Designing a minibinder against a putative Lachnospiraceae transcriptional regulator

Our target is a putative transcriptional regulator from Lachnospiraceae.

Here is its sequence: MTLYKELSRKIKFGILRGDYPPGSRLPSLRVLAEQEKCNQATVKRAMQILGQEHLVSPKHTTGIFVTDDLLLIQRLRYKEQADLTRKLYERLMPLGYSRGEILIMIQECGYGRPV

And here is our starting binder: SSEERRQVREMIALIIDFARSGGSDKEAVRKIEEALREAAKKGSPELKEIYRLLLEIFQFSAATRSASQ

A model of the two together, with the target as the first chain:
Amino acid sequence: MTLYKELSRKIKFGILRGDYPPGSRLPSLRVLAEQEKCNQATVKRAMQILGQEHLVSPKHTTGIFVTDDLLLIQRLRYKEQADLTRKLYERLMPLGYSRGEILIMIQECGYGRPV
Amino acid sequence: SSEERRQVREMIALIIDFARSGGSDKEAVRKIEEALREAAKKGSPELKEIYRLLLEIFQFSAATRSASQ
């Protein structure tokens, strides 16, 4: 369980939810480190992960920016929802719930069908 | 552990009951989110992770709905 993986996931979900709008500038490494109570090396590693997913990119010395690729954001949003559902599935099946029961719960609790 | 599984079953039963009631009641959604938020603060690491996943799924959906307004 590494801090940079947790941080990258936190920021990724912020991007996918719209907390960090497309094309916007993220807080600096120093500001993020202060906000998350971690060192800048951890933040830098988290940004590298997001960069490999094309969610952020550095712009010279101006800062790190959220992608403006709306189709990428939408595609990753659907992928992450499916991944969360799969992870939940794996943890709930040992409790005796069927796949159908879990899918009904998830579908009825506000998860619209992807188009 | 079987006790942790029972606790999760109770939360799942609440969510299933909400889903069977139509699943569109905003007050019921808020109640479930708050129950998940409180549950994610307590328990073993494995139980916290289940509740965190459930909460992330609900928050992800809620944020998408807000963005469409």
């Amino acid at each position: 369980m590494t801090l940079y993986k947790e941080l990258s996931r936190k920021i990724k979900f912020g991007i996918l939810r719209g907390d960090y709008p497309p094309g916007s500038r993220l807080p600096s490494l120093r500001v993020l480190a202060e906000q998350e109570k971690c060192n800048q090396a951890t933040v830098k590693r988290a940004m590298q992960i997001l960069g490999q997913e094309h969610l952020v990119s550095p712009k010279h010395t101006t800062g790190i920016f959220v992608t403006d690729d709306l189709l990428l954001i939408q595609r990753l949003r659907y992928k992450e929802q499916a991944d969360l559902t799969r992870k939940l599935y794996e943890r709930l099946m040992p409790l005796g719930y069927s796949r159908g029961e879990i899918l009904i719960m998830i579908q009825e609790c506000g998860y619209g069908r992807p188009v | 552990s079987s006790e942790e599984r029972r606790q999760v079953r109770e939360m799942i039963a609440l969510i299933i009951d909400f889903a069977r009631s139509g699943g569109s009641d905003k007050e019921a959604v808020r109640k479930i989110e708050e129950a998940l938020r409180e549950a994610a603060k307590k328990g073993s690491p494995e139980l916290k992770e289940i509740y965190r996943l459930l909460l992330e799924i609900f928050q992800f959906s809620a944020a998408t709905r807000s963005a469409s307004q």

Every structure and every effect on binding that follows is a computed estimate, and none has been measured.

Mutant 1. We begin with E49M and L53D in the binder's third helix, where E49 rests against target R91, and L53 against target K87 and L88. With both edits present, the binder's hold is predicted to loosen, so we leave them behind. No reliable bound structure emerges. Putting a charge beside a target leucine may be costly, but we cannot separate the two edits.

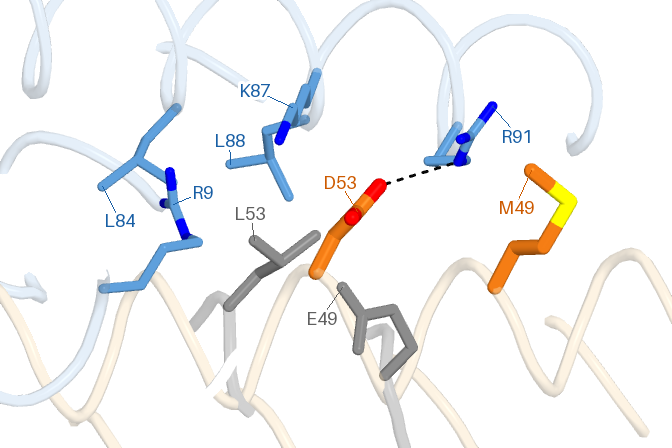
L53D and E49M near target K87, L88 and R91, with old side chains gray, new ones orange and target residues blue. Here and below, any dashes link polar atoms that lie close in one sampled model; the discussion ignores those that don't recur across predictions.

Mutant 2. Next is F58L, also in helix 3, where the phenylalanine only grazes target Y111. Predicted binding after this edit is about the same, and we keep F58. The leucine finds no lasting partner on the target, which suggests that this position contributes little directly.

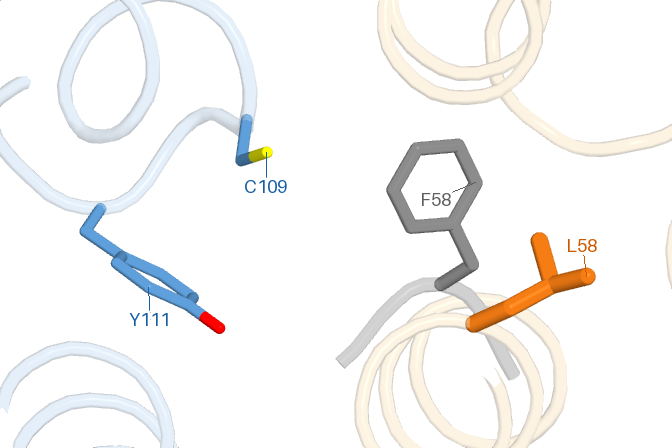
F58L with target C109 and Y111.

Mutant 3. Now we pair I50Y with F60E in helix 3. I50 touches target R91 and L92, while F60 lies against target L16, R17, R77 and Q81. The computed effect is a large drop in target engagement, and we discard both. The binder can no longer be placed with confidence. Tyrosine may crowd its site, or glutamate may fail to replace a broad aromatic surface.

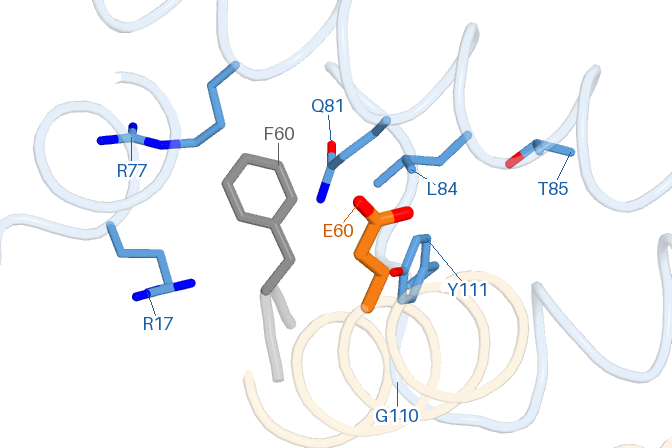
F60E laid onto the earlier design's pose, near target R17, R77, Q81 and L84.

Mutant 4. We move to helix 1 for I12F, whose isoleucine touches target M105. This variant is predicted to bind far more tightly than the starting binder, and becomes the best design so far. The ring keeps M105 and also reaches target L92 and C109, while binder E4 and R5 pick up contacts around target L95. The larger side chain probably fills a hydrophobic patch that isoleucine only partly covers.

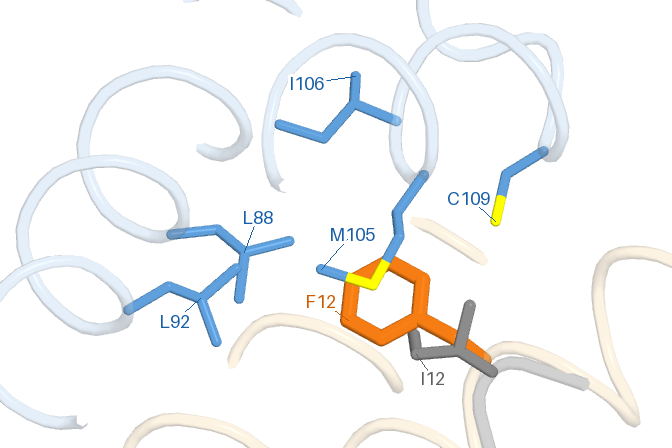
I12F near target L92, M105 and C109, with the old binder laid onto the new pose.

Mutant 5. One turn along comes I16A, where isoleucine meets target E108 and C109. With alanine there, the binder's hold is expected to stay about level, and we keep I16. Alanine touches only E108, and binder R20 loses its salt bridge to that residue. Binder F12 gains target L88, which may offset the losses.

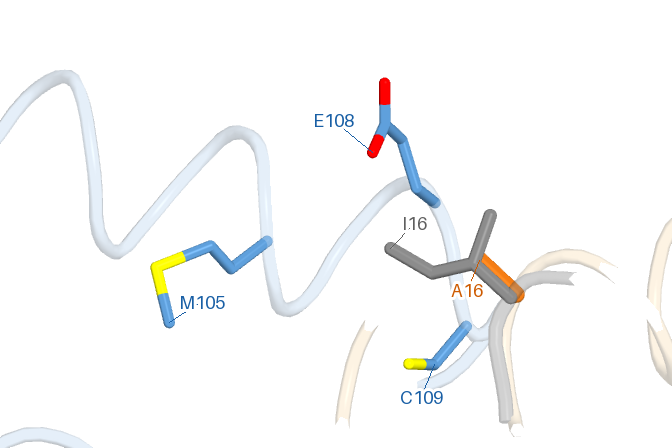
I16A with target M105, E108 and C109.

Mutant 6. A63H changes a helix 3 alanine that sits against target R17. Modelled binding afterward is essentially unchanged, so A63 stays. Histidine meets the same arginine, and its extra bulk apparently adds little.

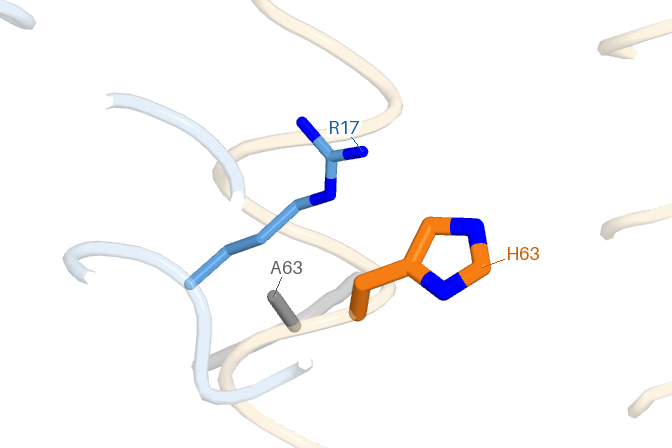
A63H beside target R17, with the old binder laid onto the new pose.

Mutant 7. Back in helix 1, V8K replaces a valine that leans on target Y97. The predicted effect is sharply reduced engagement, and we keep valine. We have no trustworthy structure to inspect, but a long, charged side chain plausibly suits the largely nonpolar surroundings of Y97 poorly.

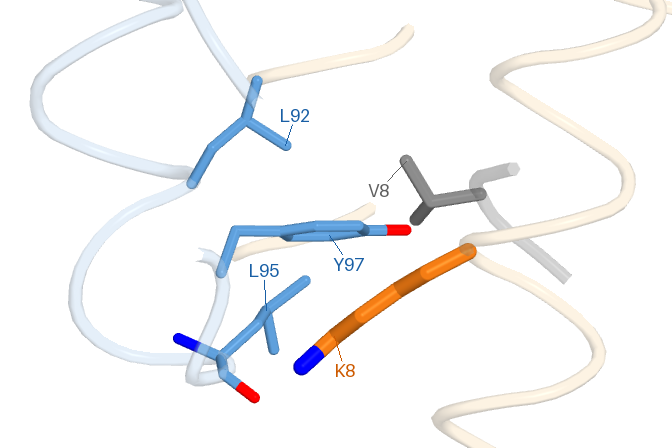
V8K laid onto the earlier design's pose, near target L92, L95 and Y97.

Mutant 8. F60Y adds a hydroxyl to the helix 3 ring, which now contacts target F13, L16, R17, E80, Q81 and L84. This complex is predicted to be less tight than that of the best design so far, so F60 stays. Tyrosine keeps most of those neighbors, trading Q81 for R77, while binder E4 and R5 lose target L95. The hydroxyl may be awkward to accommodate and shift the binder.

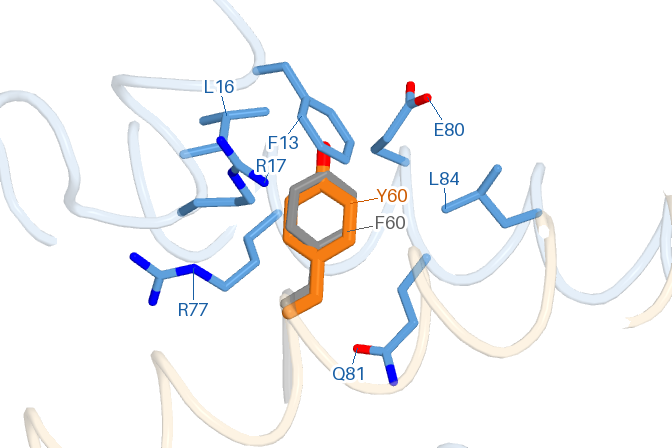
F60Y among target F13, L16, R17, R77, E80, Q81 and L84.

Mutant 9. Here we combine A19F in helix 1 with T64E in helix 3. A19 touches target C109, and T64 just brushes target R77. Provided both edits are present, the hold is predicted to tighten, and we carry them forward alongside I12F. F19 covers target C109 and G110, E64 lies against target R77 and G112, and binder S61 gains a hydrogen bond to the G110 backbone. Added aromatic surface and an acid near arginine could both help, though neither edit is tested alone.

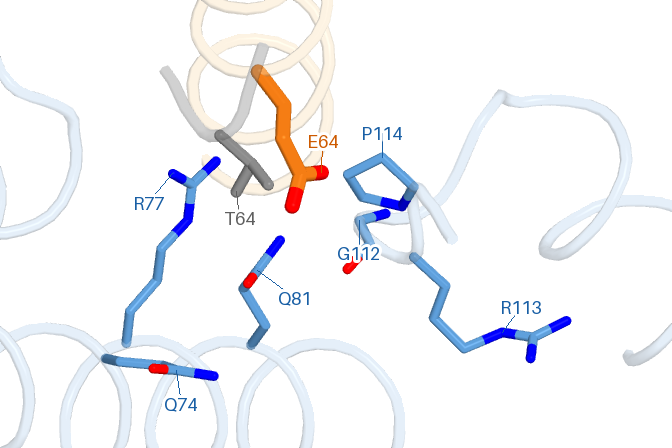
T64E with target Q74, R77, Q81 and G112.

Mutant 10. R5K alters a helix 1 arginine that touches target Y97 and makes a backbone hydrogen bond with it. Computed binding after the swap is about the same, and we retain R5. Lysine preserves both interactions and adds target L95 and G96, while binder S61 loses its bond to target G110. Either long, basic side chain seems to serve.

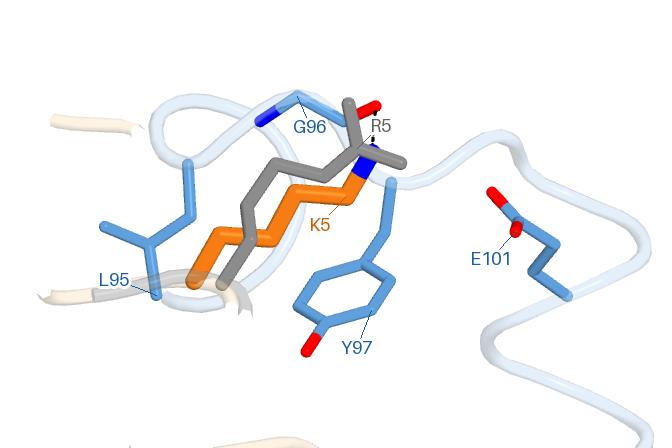
R5K with target L95, G96, Y97 and E101.

Mutant 11. E56K and E64I both fall in helix 3. E56 forms a salt bridge with target R9 and touches target F13 and L84, while E64 meets target R77 and G112. Their predicted effect is reduced engagement, so we take neither. K56 keeps only L84, and I64 contacts target Q74, R77 and Y78. Each edit removes an acid near a target arginine, so either could be responsible.

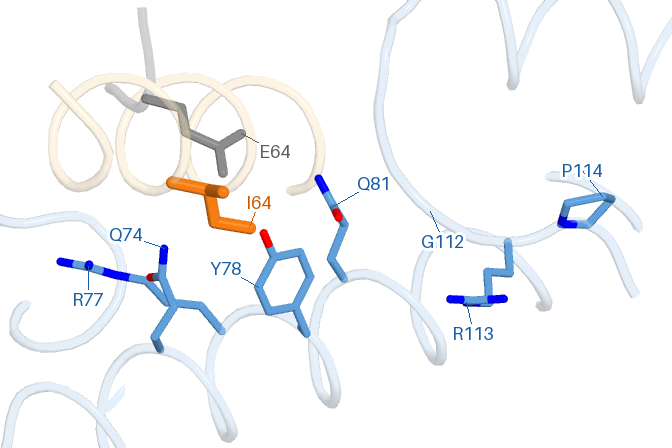
E64I with target Q74, R77, Y78 and G112.

Mutant 12. Now E64I comes with R9L in helix 1. Binder R9 makes a backbone hydrogen bond to target Y97, and E64 again starts against target R77 and G112. The variant is modelled as binding less tightly than the best design so far, and is set aside. L9 touches target Y97 and M105 without that bond, and I64 trades G112 for target Y78. The new nonpolar contacts may not repay the lost polar ones.

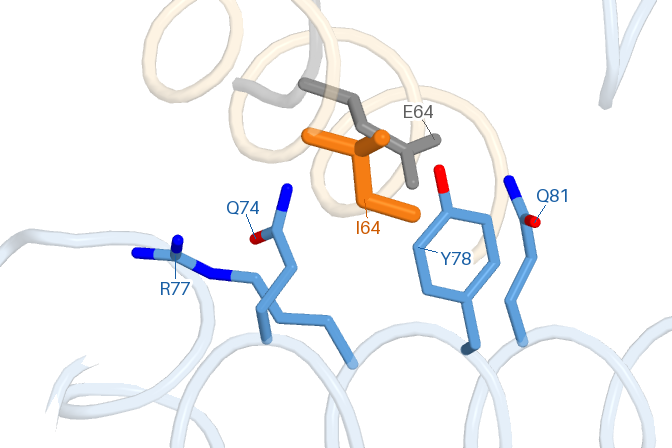
E64I near target R77 and Y78, with the old binder laid onto the new pose.

Mutant 13. V8A shortens the helix 1 valine resting on target Y97. With this edit in place, the predicted hold stays much as it is, and V8 remains. Alanine only skims target L95 and Y97, while binder F12 and I50 gain target L88. So the trouble with lysine here is probably its charge or length, more than the loss of valine.

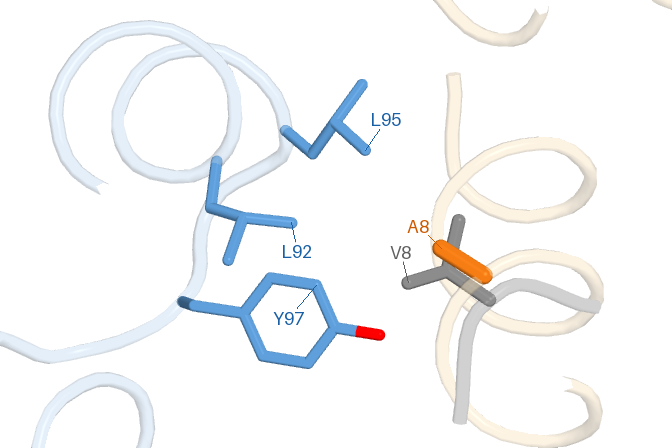
V8A with target L92, L95 and Y97.

Mutant 14. We pair F12G in helix 1 with Q59W in helix 3. F12 spans target L92, M105 and C109, and Q59 touches target R17. Predicted binding after these edits is far weaker, and we drop both. Glycine hardly reaches M105. Tryptophan meets target E6, K10 and F13 and makes a backbone hydrogen bond to R17, which binder F60 no longer touches. Given mutant 4, losing the F12 ring is a likely cause, though tryptophan may contribute.

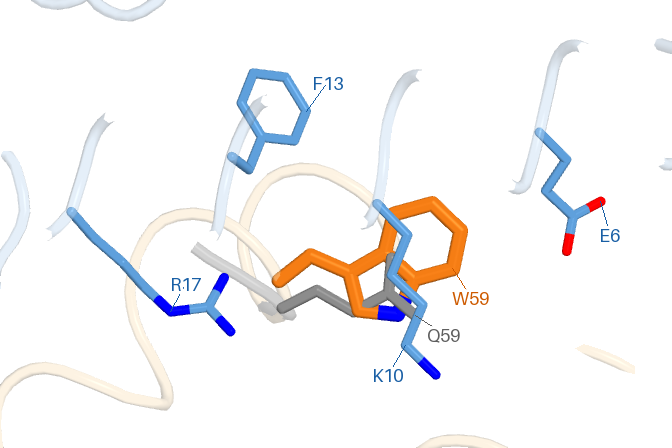
Q59W near target E6, K10, F13 and R17, with the old binder laid onto the new pose.

Mutant 15. E49D shortens the helix 3 acid lying against target R91. Computed engagement is comparable to that of the best design so far, so we keep E49. Aspartate forms a salt bridge with R91, while binder R9 loses its backbone bond to target Y97. The two changes may roughly cancel.

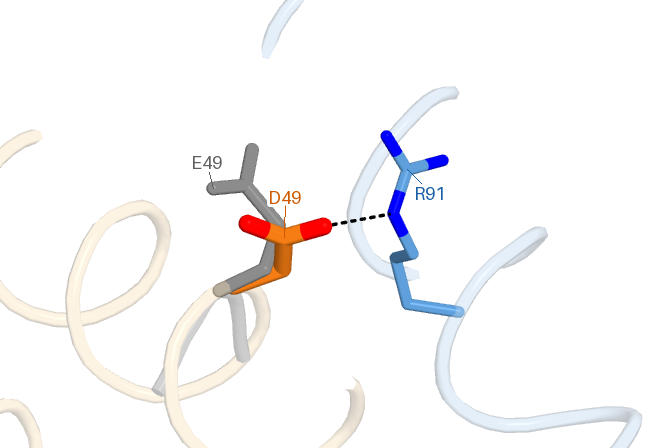
E49D beside target R91.

Mutant 16. E46R joins E64I in helix 3. E46 has no consistent target partner, while E64 touches target R77 and G112. The resulting complex is predicted to be less tight, and neither edit is kept. R46 reaches target P94 and L95, I64 meets target R77 and Y78, and binder S61 loses its bond to target G110. All three mutants containing E64I fall behind, which points to a preference for glutamate, although that edit never appears alone.

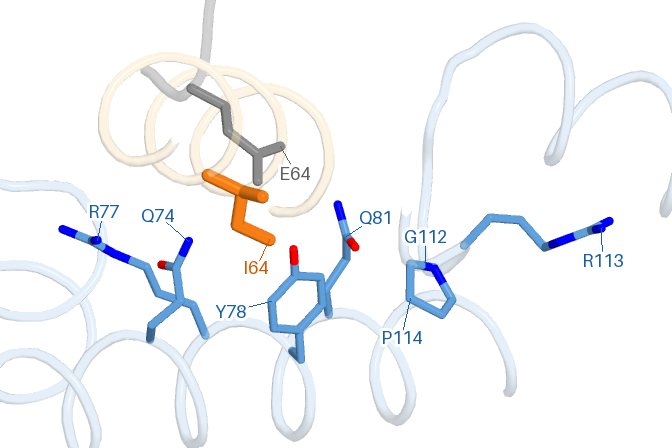
E64I with target R77, Y78, Q81 and G112.

The best design overall is mutant 9, which carries I12F, A19F and T64E and is predicted to bind far better than the starting binder.

Here is its sequence: SSEERRQVREMFALIIDFFRSGGSDKEAVRKIEEALREAAKKGSPELKEIYRLLLEIFQFSAAERSASQ

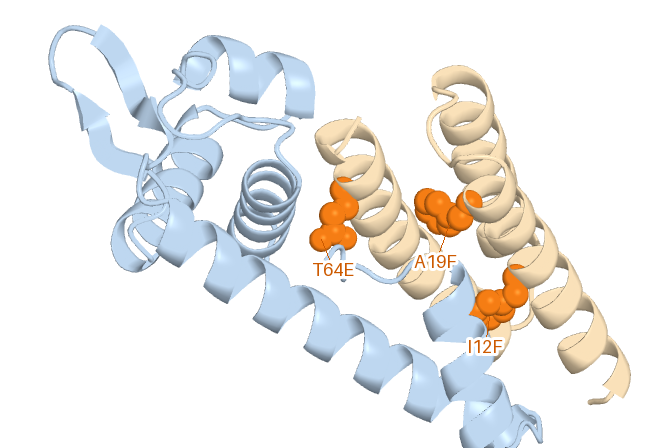
The whole final complex, with the target pale blue, the binder pale orange and the side chains from I12F, A19F and T64E as orange spheres.

So what does this target want? On binder helix 1, the predictions most clearly favor phenylalanine at position 12, reaching across target L92, M105 and C109. On helix 3, they favor phenylalanine at 60, against target F13, L16 and R17, where even tyrosine does worse. They also favor phenylalanine at 19 together with glutamate at 64, near target C109 and R77 respectively.

Less directly, they support keeping aliphatic side chains at binder positions 50 and 53 and an acid at 56, facing target R9, although these are changed only in pairs of edits. Binder positions 5, 16, 49, 58 and 63 accept the substitutions we have seen without clear gain, and position 8 takes valine or alanine. The predictions argue against lysine at 8, against stripping the ring from 12 or 60, and, more tentatively, against giving up the acids at 56 and 64.